Engineer: Which surface of the Mycolicibacterium anti-anti-sigma factor does this minibinder cover?

The target is: MSTAWQSATVVRISAGGEVDAANSERLARYVFRYGANCRHLILDLSGVEFFAVDAFSTLRTIGHRCATAQVNWTLIPSRAVSRVLTLADPRGVLLSDALIAS

The starting binder is: SEEEIERKIREAKELLQDLEENLKEVEAELAELRFLGNPPSGVSRAEKAEELEEQIRDLRELIRQAKAAIARLEAELRRERRRAAQ

A model of the two together, with the target as the first chain:
Amino acid sequence: MSTAWQSATVVRISAGGEVDAANSERLARYVFRYGANCRHLILDLSGVEFFAVDAFSTLRTIGHRCATAQVNWTLIPSRAVSRVLTLADPRGVLLSDALIAS
Amino acid sequence: SEEEIERKIREAKELLQDLEENLKEVEAELAELRFLGNPPSGVSRAEKAEELEEQIRDLRELIRQAKAAIARLEAELRRERRRAAQ
């Protein structure tokens, strides 16, 4: 996982490989720690090759925290992440105000 | 917190219900394709059937994962309630 501030208020947090039950909470903690004080979060999951239901639940938690903090967020999916989004959230309504990049 | 765990359980149960409903819809679509004949697009019947079969496999795996996640969260809630009672 890595962190790169794009500006004083925009942070990009990147993760890759597998996101599952064993590490999805760690991803959330990382985002909350290194994404603090941003106005816009870019969550770059383009390098994720495996994405479990637990990881989807983590995205929902991130969305709830962003909504509470009035932080805008963008999700950059991989093919694996997109597959889970399509099957689990076909109407695109479960990730609170996420902008999903293609 | 106990409230956060409870919310995660509710969300996971809603997701499981949605996945199970989606699975039934895809299974019905596959059954209809095999019974009625021509698909609505230029894609061959065999190609459409393979797409639907892949969706069914993926949905069954996600359902399995959701059930496991609910079980873990319920165990976590029981631990949190014991801690709060001390």

Analyst: Its two helices cover a mostly helical patch of hydrophobic side chains bordered by charged ones. None of these binders has been made or assayed, so structures and binding effects alike are predictions.

Engineer: What happens with L to H at position 19 and Q to P at position 55 in the binder?

Analyst: Predicted affinity falls sharply. L19 rests against target A88 and Q55 grazes target R83, but the mutant has no reliable pose. A polar histidine or a helix-breaking proline could be responsible.

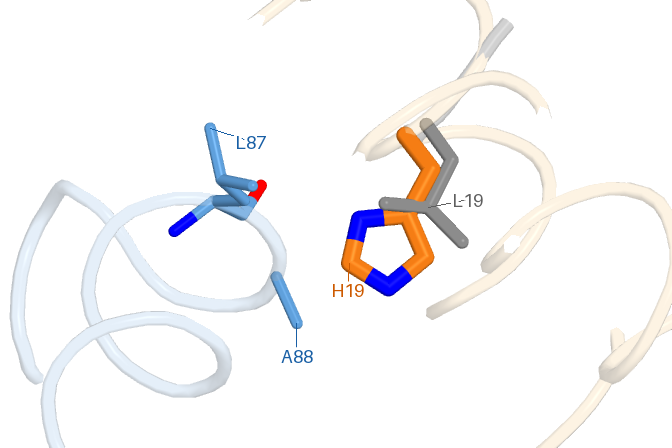
L to H at position 19, overlaid on the earlier pose, with the old side chain gray, the new one orange, and target L87 and A88 blue. In every panel, a dashed line is a polar contact in that particular model; the description keeps to bonds found in a majority of the models.

Engineer: And L to F at position 19, N to S at 22 and D to E at 58?

Analyst: That design badly underperforms in silico. Originally, L19 meets target A88, N22 hydrogen-bonds to the target's L87 backbone, and D58 pairs with target R83. With all three changed and the placement uncertain, no single cause stands out.

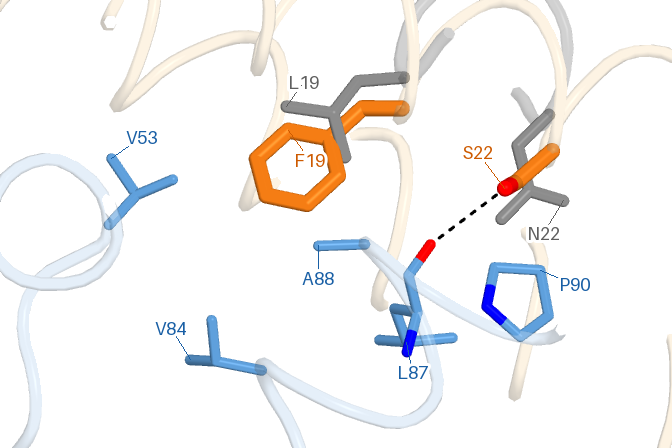
L to F at position 19 and N to S at 22, with target L87, A88 and P90.

Engineer: What about E to R at position 11, N to L at 22, L to E at 30 and S to T at 41?

Analyst: Predicted binding is greatly reduced, with no dependable pose. E11 contacts target R60 and H64, where arginine may be repelled, and leucine cannot make N22's hydrogen bond. Positions 30 and 41 start without lasting contacts.

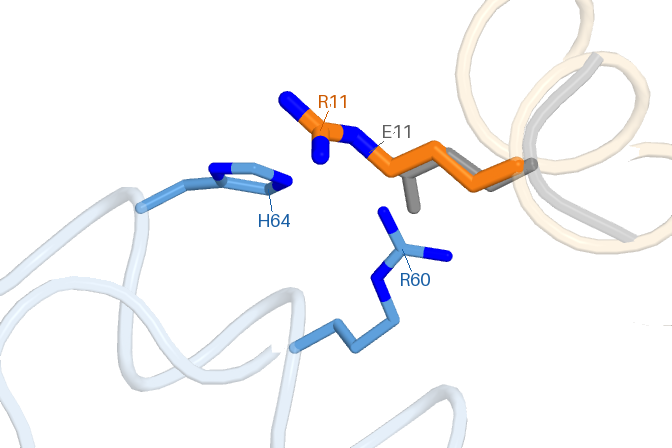
E to R at position 11, overlaid on the earlier pose beside target R60 and H64.

Engineer: And E to D at position 11, D to S at 18 and S to P at 41?

Analyst: Predicted affinity rises, and this becomes the working design. The shorter D11 keeps the bond to target H64 and adds a salt bridge and a backbone hydrogen bond with target R60, which binder E14 now pairs with too. Unlike D18, S18 bonds to the target's A88 backbone, while position 41 stays unengaged. Either interface mutation could explain the gain.

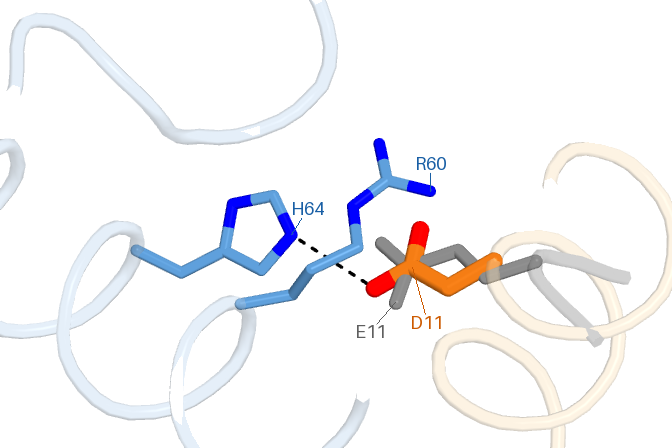
E to D at position 11, with target R60 and H64.

Engineer: How about E to Q at position 14, D to V at 58 and A to E at 66?

Analyst: Together they are predicted to be very harmful, and no convincing complex emerges. E14 and D58 lose the charges that pair with target R60 and R83, while a glutamate may fit poorly where A66 brushes target V53.

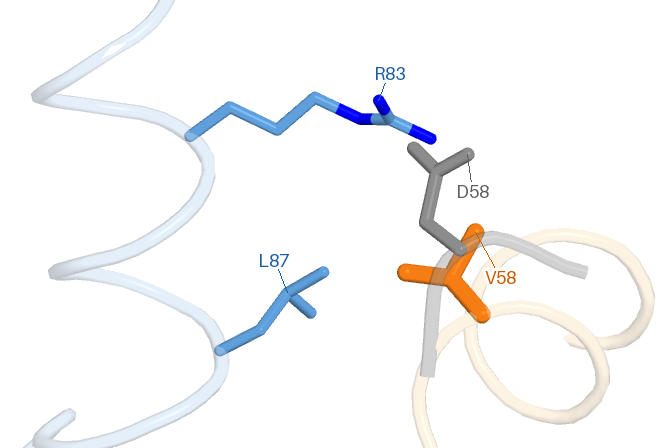
D to V at position 58, with target R83 and L87.

Engineer: What about Q to M at position 55 and A to S at 69?

Analyst: This outperforms the working design in silico, so both mutations carry forward. Methionine lies against target L87 as glutamine does, perhaps suiting leucine better. Serine turns a glancing contact with target D54 into a hydrogen bond. Their contributions cannot be separated.

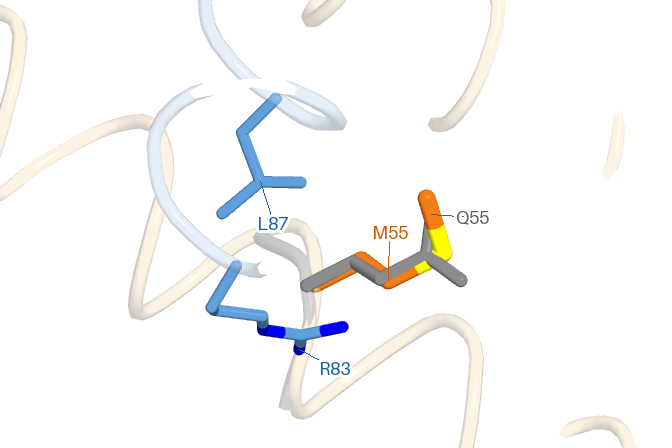
Q to M at position 55, with target R83 and L87.

Engineer: And D to S at position 11 with R to L at 72?

Analyst: The pair is predicted to bind much more weakly. S11 hydrogen-bonds to target R60 but loses the salt bridge and the bond to target H64, and L72 gives up the bridge to target D54. Packing shifts elsewhere too, but the missing charge pairs are the likely cost.

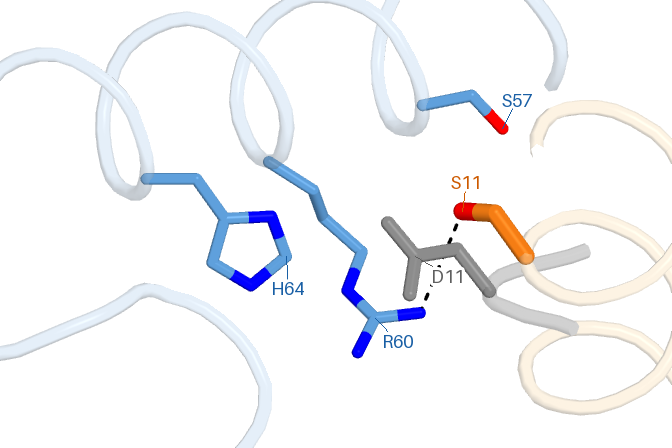
D to S at position 11, with target S57, R60 and H64.

Engineer: What if D to S at position 11 comes with L to K at 62?

Analyst: Predicted affinity falls steeply, leaving no trustworthy pose. Besides removing D11's charge, this puts lysine where L62 nestles against target V53 and L87, probably a poor place for a charge.

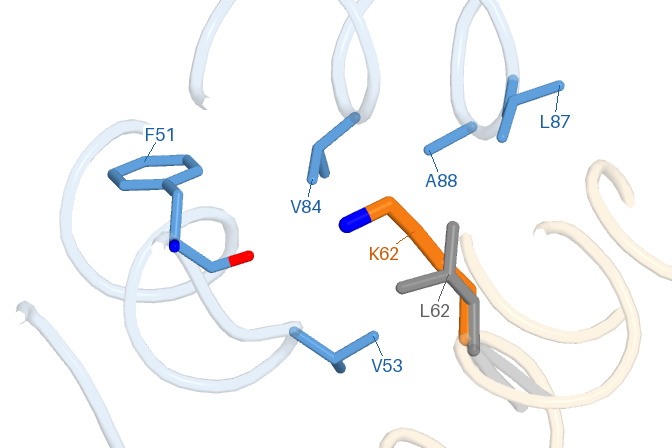
L to K at position 62, overlaid on the earlier pose near target V53, V84 and L87.

Engineer: How about N to F at position 22, K to H at 48, E to S at 54 and E to K at 74?

Analyst: Predicted binding is improved, and all four join the working design. F22 trades asparagine's hydrogen bond for packing against target L87 and P90. S54 bonds to target R83, which E54 only skims, and binder E51 gains a salt bridge there. Positions 48 and 74 stay off the interface, so the ring and the new polar contacts are the likelier contributors.

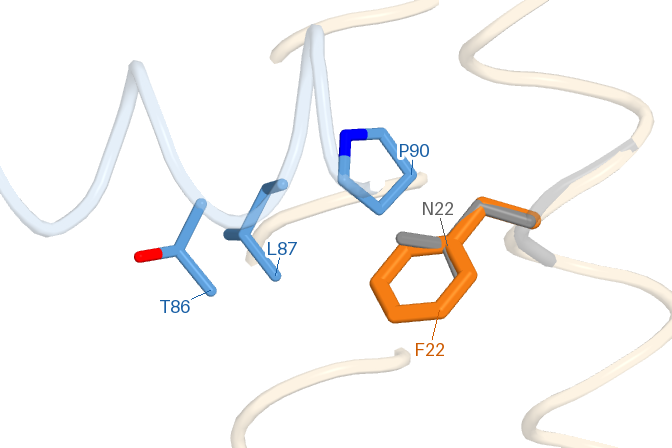
N to F at position 22, with target T86, L87 and P90.

Engineer: And L to F at position 15, E to K at 25 and A to Q at 66?

Analyst: This underperforms severely in silico and cannot be placed reliably. Phenylalanine may crowd L15's spot against target F56 and A88, and lysine reverses the charge that pairs binder E25 with target R91. Glutamine also adds bulk near target V53.

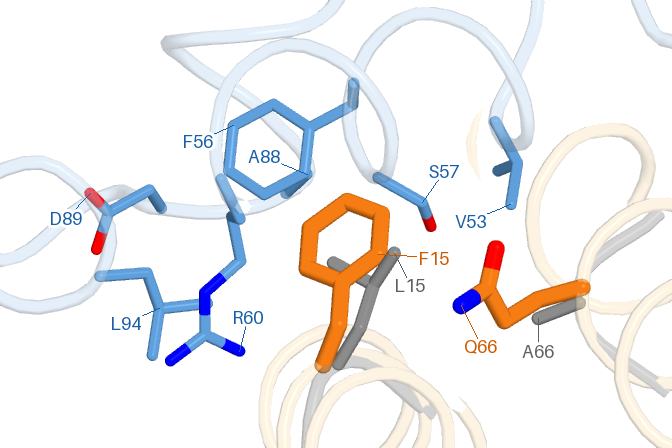
L to F at position 15 and A to Q at 66, overlaid on the earlier pose near target V53, F56 and A88.

Engineer: What about R to Q at position 7, L to N at 36 and L to K at 73?

Analyst: Predicted binding is essentially unchanged, and the working design stays. Q7 loses most of arginine's contact with target H64, while K73 gains a salt bridge to target D54, possibly compensating. Loop position 36 remains unengaged.

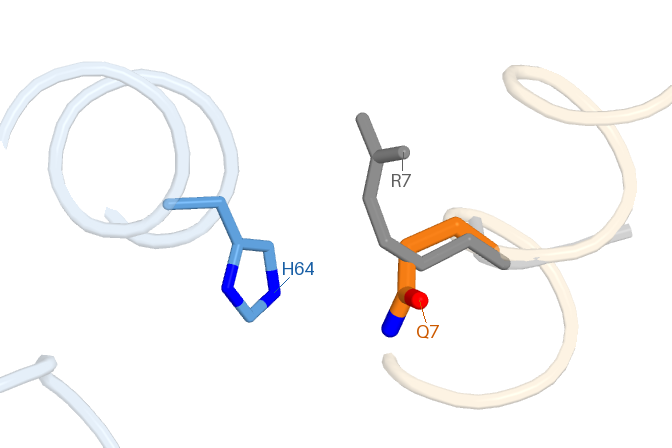
R to Q at position 7, with target H64.

Engineer: And F to L at position 22 with E to V at 25?

Analyst: Predicted affinity falls a long way. The smaller L22 reaches target L87 but no longer P90, and V25 loses the bridge to target R91. Binder D11, S18 and M55 also lose contacts, suggesting that the disturbance spreads.

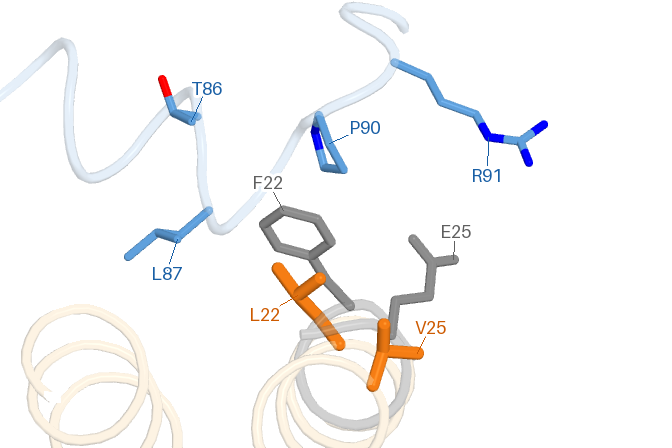
F to L at position 22 and E to V at 25, with target L87, P90 and R91.

Engineer: How about L to N at position 59 and A to R at 71?

Analyst: They are predicted to be harmful. Polar N59 keeps little of leucine's packing against target L87, and binder D58 loses its contact there, although L19 gains one. Position 71 has no steady partner either way, so the lost leucine probably matters more.

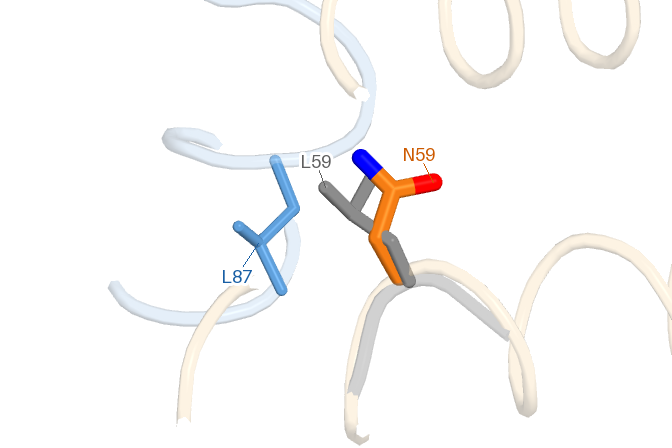
L to N at position 59, with target L87.

Engineer: And E to A at position 25 with D to K at 58?

Analyst: Predicted binding is strongly reduced, with no credible pose. The acids that pair with target R91 and R83 are gone, and K58 may repel the latter.

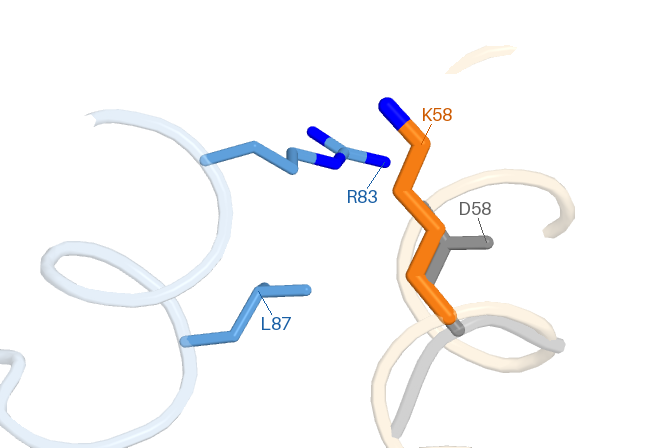
D to K at position 58, overlaid on the earlier pose beside target R83 and L87.

Engineer: What about E to D at position 21 and F to A at 35?

Analyst: They are predicted to be harmless, though they are not kept. Only a faint contact between E21 and target R91 disappears, and loop position 35 has none to lose.

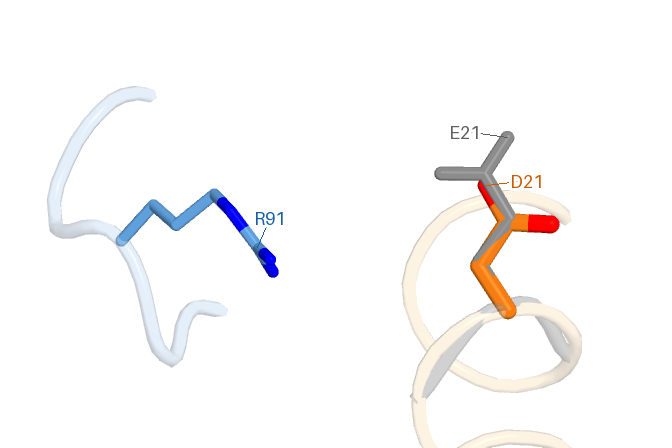
E to D at position 21, with target R91.

Engineer: And E to V at position 2, K to Q at 24 and E to D at 32?

Analyst: Predicted binding is about unchanged, so the working design stands. None of these positions steadily contacts the target before or after.

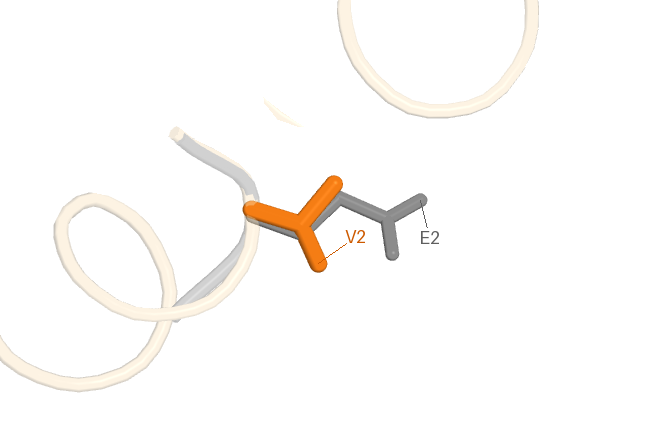
E to V at position 2, with no target residue close enough to draw.

Engineer: Which design is best overall?

Analyst: The one carrying D11, S18, F22, P41, H48, S54, M55, S69 and K74, which far outperforms the start in silico and has a confidently modelled interface.

Its sequence is: SEEEIERKIRDAKELLQSLEEFLKEVEAELAELRFLGNPPPGVSRAEHAEELESMIRDLRELIRQAKASIARLKAELRRERRRAAQ

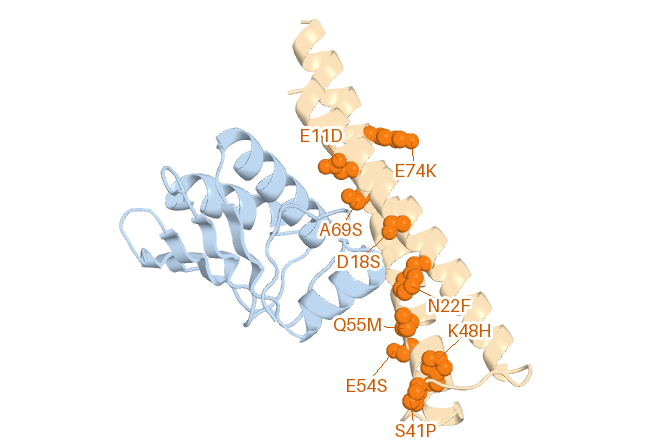
The final complex, with the target pale blue, the binder pale orange, and side chains that differ from the start as orange spheres.

Engineer: So what does this target want from a binder?

Analyst: The predictions favor a hydrophobic center, with binder F22, M55, L59 and L62 around target L87, and binder L15 and L19 against target A88. Around it they favor acids facing the target's arginines: D11 and E14 for R60, E51 and D58 for R83, and binder E25 for R91. Binder R72 pairs with target D54, and serines at 18, 54 and 69 supply hydrogen bonds.

They disfavor removing or reversing those charges, putting polar groups in the center, enlarging the leucines at 15 and 19, shrinking F22, or placing proline in a helix. Because the mutations come in groups, each single-position preference remains an inference.